# Designing a nanobody against RsfS

The target is ribosomal silencing factor RsfS from a Planctomycetota bacterium.

Target sequence: MTHGKSGAQAASTPQESTPSYSPARLAHAVGDLILDKKGENLVVIDVEKVTSLADLIVVATGTSRRHVLAMATEIHAMAKQKGLPLLGEEGLDQGWWILIDLGDVVVHIMQAEAREYYDLEAIWGDGEVVRRMGPDDVVA

Starting nanobody, numbered sequentially along the chain: QVQLQESGGGLVQAGGSLRLSCAASGSIFGNSYTGWYRQAPGKQREFVAISFEQSDLEAGSVKGRFTISRDNAKNTVYLQMNSLEPEDTAVYYCNVFQNDQFYWGQGTQVTVSA

The predicted pose of the binder on its target:
């Protein structure tokens, strides 16, 4: 008795990157990249009803100047490689708080001190938090 | 070493305007972060506004009413405050972050009467 090809195929495949970027998909792709690079306290805020400057804000914390710059570099590379808009970037010289303008999505990568002093969730408090990864911070 | 001194505070009626100035004793670099905080009696210090190289952000409570600006030739940071409300009453502080150094001013009192 010969056996046929049977059995469940339980292969997980890597997530395929697609060129179709809605603002939400872009924001989550940025968030995934940040978490892959060990970024902390990721928050994604839908601000479409709050401002015309962006649809979503992505906020993350880095543990050092080097860590913040590394995440910014990876996001920059992803935008270039995938043909995403890169309308501007600020703060690279200091590496304390970096702003990356991807058009529909604006990314803030901050060292912990900057994150504590500039409470971006309060700035965008009228927005809707649609993603949060990491423990809630206690305000010191 | 940078030392910051705020001025332009005072008493104003609701609906009025004030312009705060923050004079620096040393150069404020173009790539610095400059900002304003405020603290009312018995409350925690809260963020008001920050200016990046080319971008400005304001807290939601002051959005559309307050505008941060700076004049690097005069080493001065400004906060234009319009449509003032009694809830804006506080001591206002400026700050600058540059070259891994965070500098604070001594504060100026703003009082908004009903």
């Amino acid at each position: 008795m010969t056996h046929g090809k049977s059995g469940a195929q339980a292969a997980s495949t890597p997530q395929e990157s697609t060129p179709s970027y809605s603002p939400a998909r872009l924001a989550h792709a940025v968030g995934d990249l940040i978490l892959d690079k060990k970024g902390e306290n990721l928050v994604v805020i839908d601000v479409e009803k709050v401002t015309s400057l962006a649809d979503l804000i992505v906020v993350a914390t880095g543990t050092s100047r080097r860590h913040v710059l590394a995440m910014a570099t990876e996001i920059h590379a992803m935008a270039k490689q995938k043909g995403l808009p890169l309308l501007g970037e600020e703060g690279l010289d200091q590496g304390w708080w970096i702003l990356i303008d991807l058009g529909d999505v604006v990314v803030h990568i901050m060292q912990a001190e900057a994150r504590e002093y500039y409470d971006l969730e309060a700035i965008w408090g009228d927005g809707e938090v649609v993603r949060r990864m990491g423990p809630d911070d206690v305000v010191a | 070493q940078v030392q910051l001194q705020e001025s332009g505070g005072g008493l104003v009626q609701a609906g009025g305007s004030l312009r705060l100035s923050c004079a620096a004793s040393g150069s404020i670099f173009g790539n610095s972060y400059t900002g304003w905080y405020r603290q009312a009696p018995g409350k925690q210090r809260e963020f008001v506004a920050i200016s990046f190289e080319q971008s400005d952000l304001e807290a939601g409570s002051v959005k559309g009413r307050f505008t941060i600006s700076r004049d690097n030739a005069k080493n001065t940071v400004y906060l234009q405050m319009n449509s003032l409300e009694p809830e804006d009453t506080a001591v206002y502080y400026c700050n600058v972050f540059q070259n891994d150094q965070f500098y604070w001013g001594q504060g100026t009192q703003v009082t908004v009467s009903a």

All structures and binding changes here are computed predictions, not measurements.

## Across the binding loops

In the starting binder, the first reference, N31 hydrogen-bonds to target D93 and Q94, S55 to E90 and N95 to Y118, while I50 rests against target W97 and Y118. What follows from N31->Q, I50->K, S55->Y and N95->P?

Binding is predicted to weaken greatly, and no reliable complex emerges. Placing lysine against aromatic rings may be costly, but no replacement can be blamed individually.

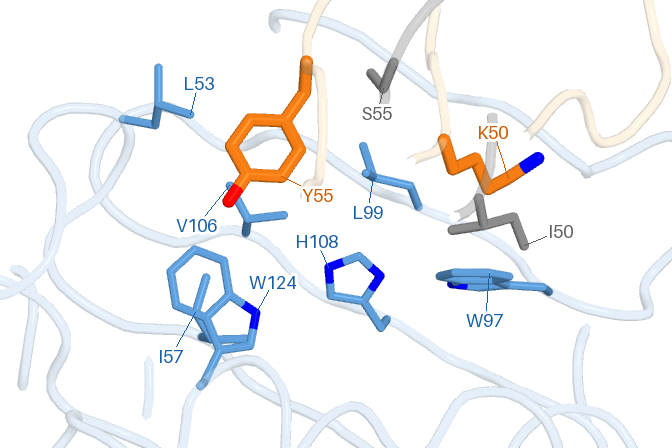
S55->Y and I50->K near target W97, L99 and H108, with old side chains gray, new ones orange and target residues blue. Dashes in these pictures mark polar contacts in a single prediction; only those that persist from model to model count as bonds in the text.

Binder F97 lies against target W96, and Q98 grazes Q94. What if F97->I and Q98->M accompany N31->E and I50->P?

This mutant is also predicted to bind far more weakly, with its placement uncertain. Glutamate may repel target D93, and proline may distort the binder's backbone.

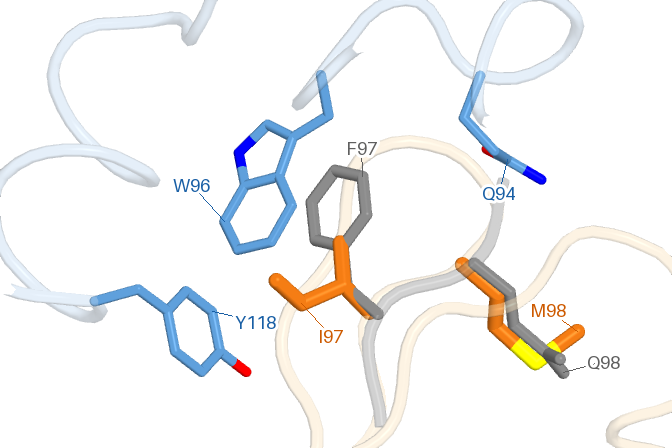
F97->I and Q98->M on the reference pose, near target Q94, W96 and Y118.

Binder F52 touches target E90, W97 and L99, and the Q54 backbone hydrogen-bonds to E90. Binder F97 meets target W96, and F102 meets W96 and Y117. How do F52->L, Q54->R, F97->Y and F102->L fare?

They are predicted to strengthen binding, and this mutant becomes the reference. L52 keeps target W97, R54 the bond to E90, Y97 the contact with W96, and L102 that with Y117. Arginine may suit the acidic surroundings, though the contacts do not explain the gain.

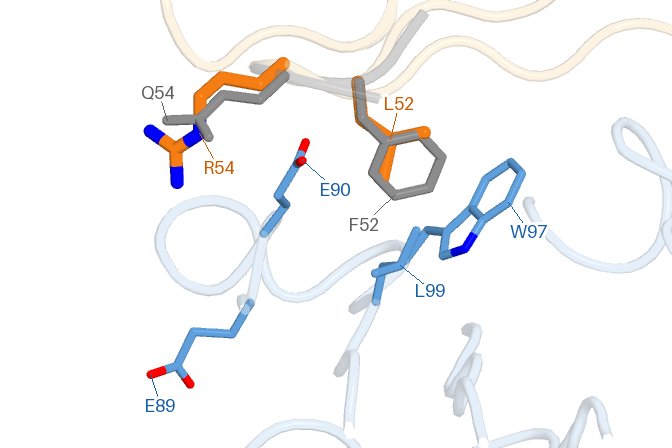
F52->L and Q54->R beside target E89, E90, W97 and L99.

## CDR2 and the surface around target W97

Binder S55 hydrogen-bonds to target E90 through both side chain and backbone. With L52, R54 and L102 placed as just described, what do L52->I, R54->G, S55->D and L102->F do?

The model predicts much weaker binding and cannot settle on a pose. Aspartate facing target E90 is a plausible cause, and glycine may loosen the loop.

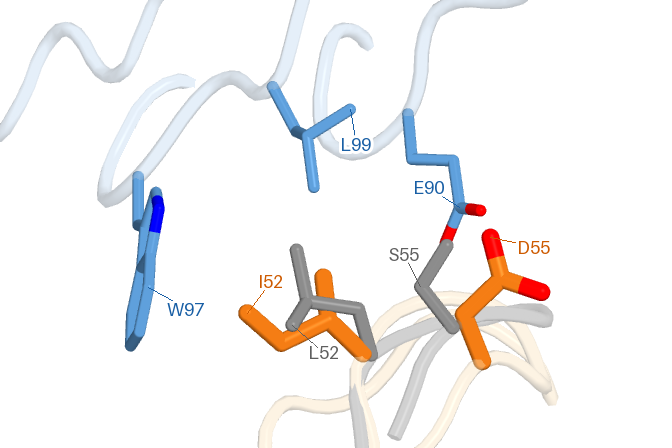
L52->I and S55->D on the reference pose, near target E90, W97 and L99.

Binder L57 leans on target W97, and E58 skims I123. What happens when L57->I and E58->P join S55->N and N95->F, at the partners of target E90 and Y118?

Predicted binding weakens sharply, leaving no dependable structure. Phenylalanine cannot supply the hydrogen bond of N95, and proline restricts the backbone, so either might contribute.

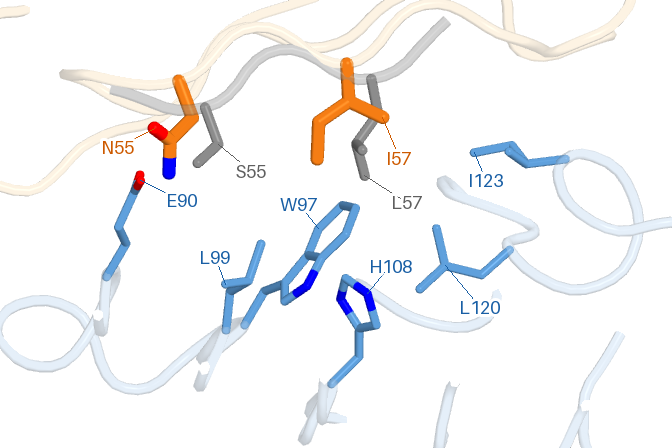
L57->I and S55->N on the reference pose, near target E90, W97 and L99.

Binder Y33 hydrogen-bonds to the backbone of target G91 and W97 and nestles against Q94, W96 and W97. How does Y33->S perform with I50->D, S55->R and Q98->L, at positions touching target W97, E90 and Q94, respectively?

Together they are predicted to weaken binding severely, and the binder's position is unresolved. Charge at 50 and a long side chain at 55 may both fit poorly.

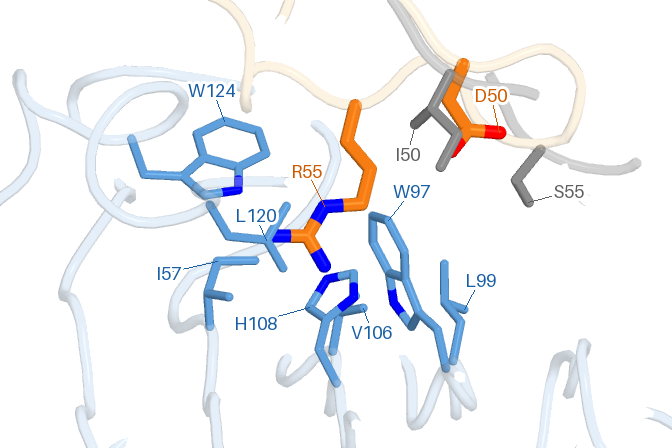
S55->R and I50->D on the reference pose, near target W97, L99 and H108.

Binder G35 just reaches target Y118, while I50, L52 and L57 gather around W97. What is the effect of G35->F, I50->K, L52->R and L57->D?

A large weakening of binding is predicted, without a trustworthy pose. Charged groups probably make poor partners for the tryptophan ring, and phenylalanine may crowd target Y118.

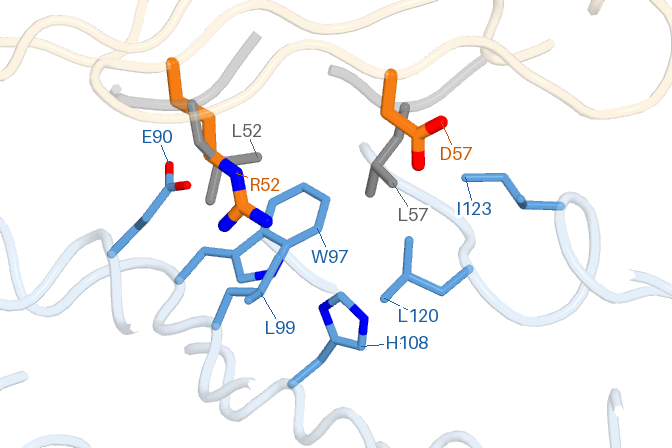
L52->R and L57->D on the reference pose, near target E90, W97 and L99.

## The outer loops and the central patch

Binder Q101 has no lasting contact with the target. Does Q101->V matter?

Predicted binding is essentially unchanged, and the reference stays. Valine makes no steady contact either. Binder D100 gains a salt bridge to target R65, with no evident benefit.

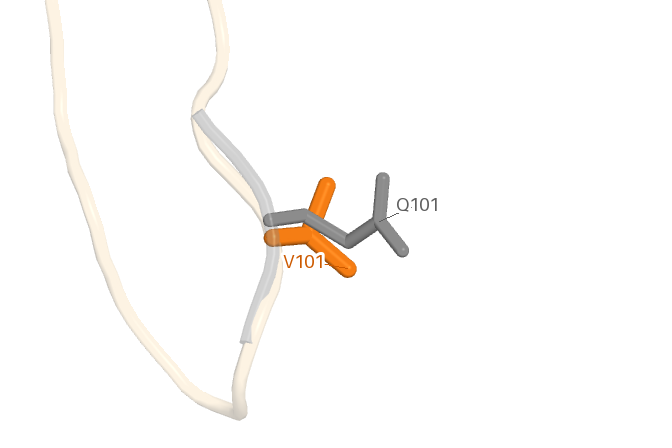
Q101->V, with no target residue close enough to draw.

Binder N31 hydrogen-bonds to target D93 and Q94, I50 and L57 touch W97, and L102 touches Y117. What comes of N31->K, I50->F, L57->M and L102->F?

The combination is predicted to weaken binding. Yet K31 forms a salt bridge with target D93, F50 adds L120 and I123, and F102 regains W96. M57 leaves target W97 for H108, I123 and W124. That departure may hurt, but the clearer lesson is that more contacts need not improve a design.

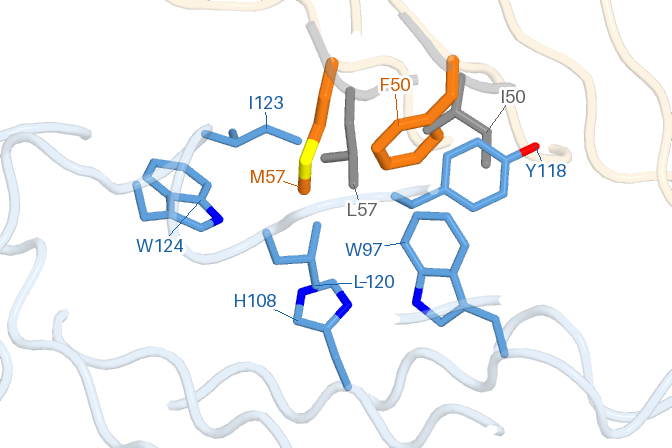
L57->M and I50->F among target W97, H108, Y118, L120, I123 and W124.

Binder L52 and L57 contact target W97, S55 bonds to E90, and Y97 meets W96. How does a mutant with L52->P, S55->I, L57->D and Y97->V compare?

It is predicted to bind much more weakly, and no convincing arrangement is found. Isoleucine lacks the hydroxyl for target E90, and the other replacements probably erode the hydrophobic fit.

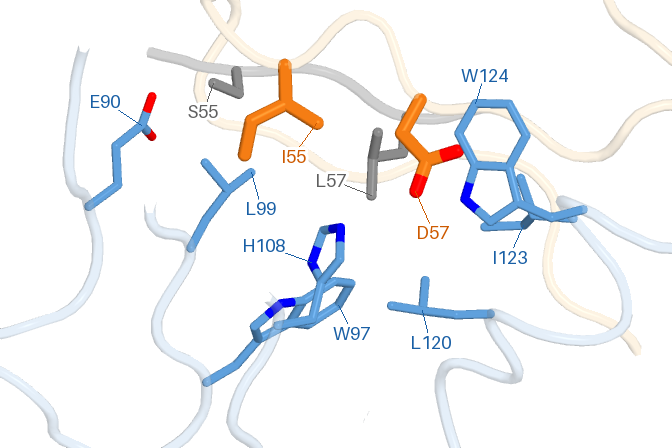
S55->I and L57->D on the reference pose, near target E90, W97 and L99.

Binder N31 both touches and hydrogen-bonds to target D93 and Q94. What does N31->T do alone?

Threonine is predicted to strengthen binding and enters the reference. It keeps the hydrogen bonds while fitting closely against only target D93, and binder E53 no longer sits near that like charge. A compact, neutral donor seems to suit this spot. Relief of repulsion may help, although it also occurred in the poorer mutant containing K31.

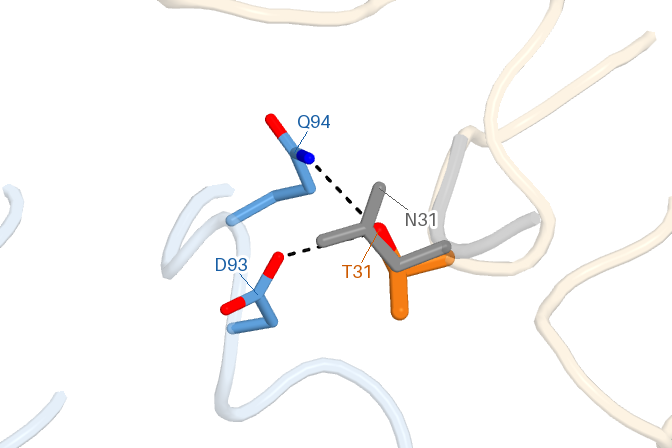
N31->T beside target D93 and Q94.

## Around target E90, I123 and Y118

Binder S55 holds target E90 through its hydroxyl and backbone. What is the result of S55->Y by itself?

Binding is predicted to weaken greatly. Tyrosine lies against target E90, L99 and D101 and hydrogen-bonds to D101, but the bonds from position 55 to E90 disappear, as does that from binder E53 to the target G91 backbone. The ring probably displaces a loop that needs a small residue here.

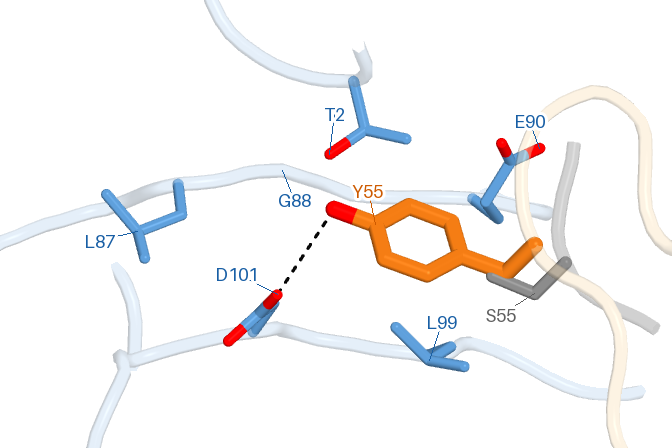
S55->Y near target E90, L99 and D101.

Binder E58 makes only glancing contact with target I123. How does E58->Y fare?

This replacement is predicted to weaken binding. Tyrosine likewise just brushes target I123. Binder Y37 gains a hydrogen bond to the target Y118 backbone, while binder E53 loses its bond to G91, suggesting an unhelpful shift in the fit.

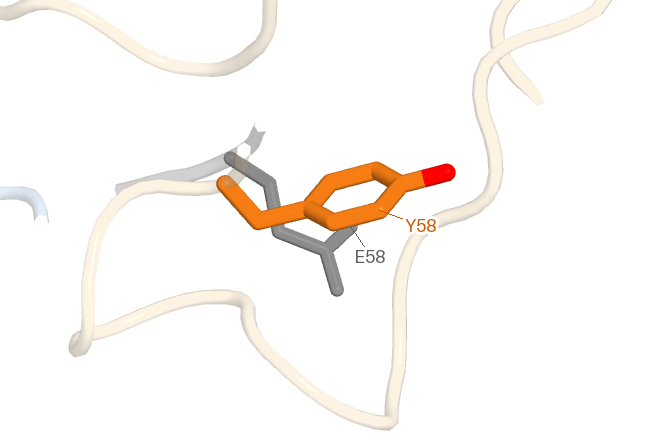
E58->Y, with no target residue near enough to show.

Binder G35 sits at the edge of contact with target Y118. What does the methyl group of G35->A change?

The prediction is for far weaker binding. Alanine presses against target Y118, and binder F47 loses its contact with that ring. Glycine apparently leaves room the ring needs, consistent with the earlier mutant containing F35.

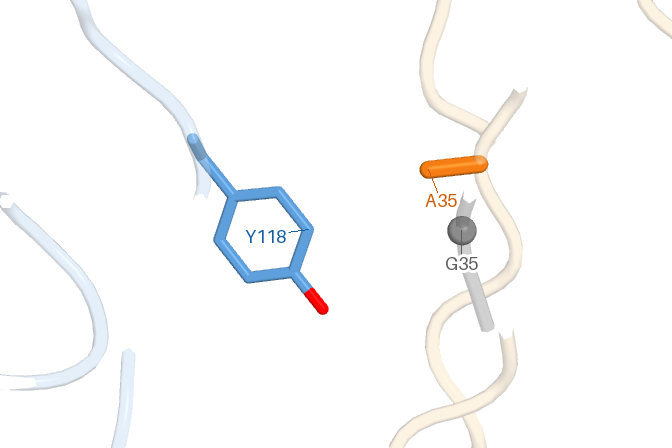
G35->A next to target Y118.

## The target loop from G91 to W96

Binder Y33 spans target G91, Q94, W96 and W97, S55 bonds to E90, E58 skims I123, and the N99 backbone bonds to Q94. What follows from Y33->P, S55->T, E58->Y and N99->D?

This mutant is predicted to strengthen binding and becomes the reference. P33 gives up the hydrogen bonds and target W97 but still touches Q94 and W96. T55 retains the bonds to target E90 and adds contact with L99. Y58 brushes target A122 and I123, and D99 keeps the bond to Q94. Binder Y97 gains contact with target Q94, while T31 loses its bond there.

Threonine plausibly helps by keeping a short hydroxyl side chain and adding a methyl group. Credit cannot be assigned, however, and Y58 may simply be tolerated, since it was unfavorable alone.

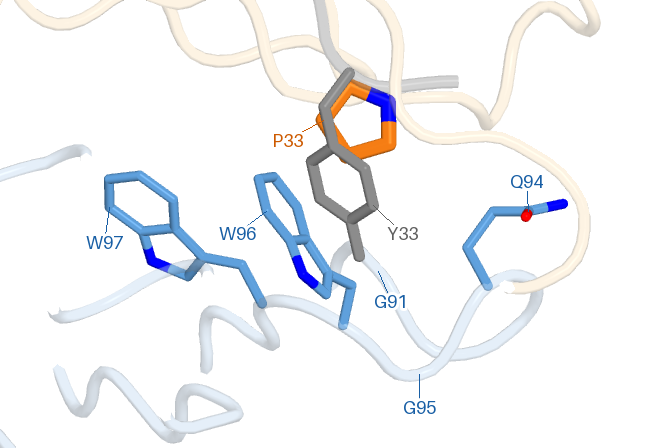
Y33->P near target G91, Q94, W96 and W97.

Binder T31 hydrogen-bonds to target D93, whereas I28, G30 and Q101 have no persistent target contacts. What do I28->L, G30->S, T31->D and Q101->V bring?

They are predicted to weaken binding, so the reference stands. D31 loses the hydrogen bond and puts negative charge beside target D93, the likeliest cause. The other new residues still make no steady contact.

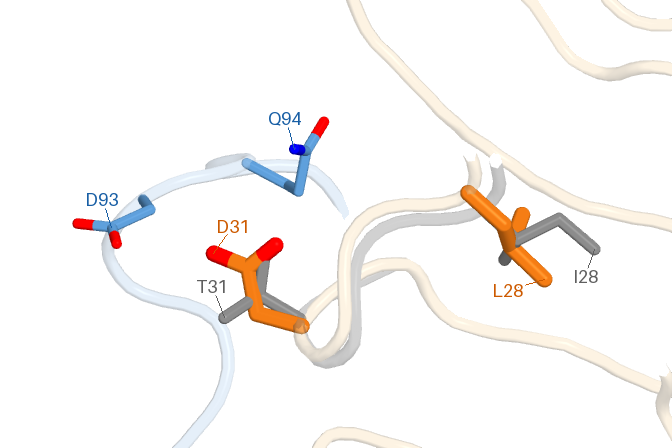
T31->D and I28->L, with target D93 and Q94.

## What RsfS wants from a binder

The best design carries N31->T, Y33->P, F52->L, Q54->R, S55->T, E58->Y, F97->Y, N99->D and F102->L. It has a confidently modelled interface and is predicted to bind far more strongly than the start.

Final sequence: QVQLQESGGGLVQAGGSLRLSCAASGSIFGTSPTGWYRQAPGKQREFVAISLERTDLYAGSVKGRFTISRDNAKNTVYLQMNSLEPEDTAVYYCNVYQDDQLYWGQGTQVTVSA

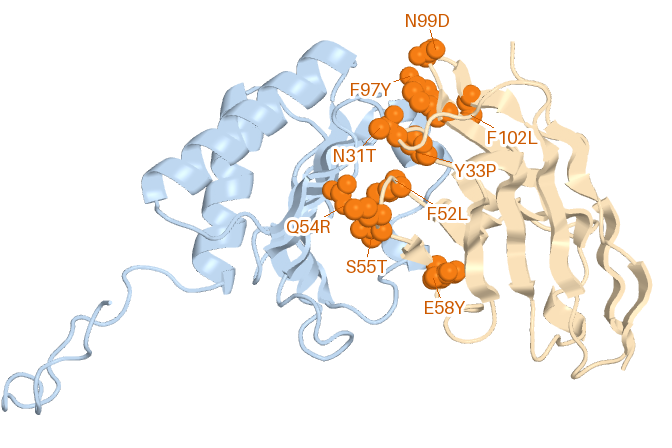
The final complex, with the target pale blue, the binder pale orange and side chains that differ from the start as orange spheres.

The predictions favor hydrophobic side chains of moderate size at binder positions 50, 52 and 57, around target W97. Binder residues 53 to 55 hold target E90 through their backbone, with a small hydroxyl side chain preferred at 55. At 31, a compact neutral donor such as threonine suits target D93.

Target Y118 is best served by glycine at binder position 35, with F47 and I50 against the ring and N95 supplying a hydrogen bond. Binder P33, Y97 and L102 cover target W96, while Y37, R45, L102 and W104 surround target Y117. Many of these preferences rest on retained contacts or combined replacements.

The predictions most directly disfavor tyrosine at binder position 55 and even a methyl group at 35. Less directly, they argue against acidic residues at 31 or 55, charges around target W97, and extra contacts gained at the expense of established ones.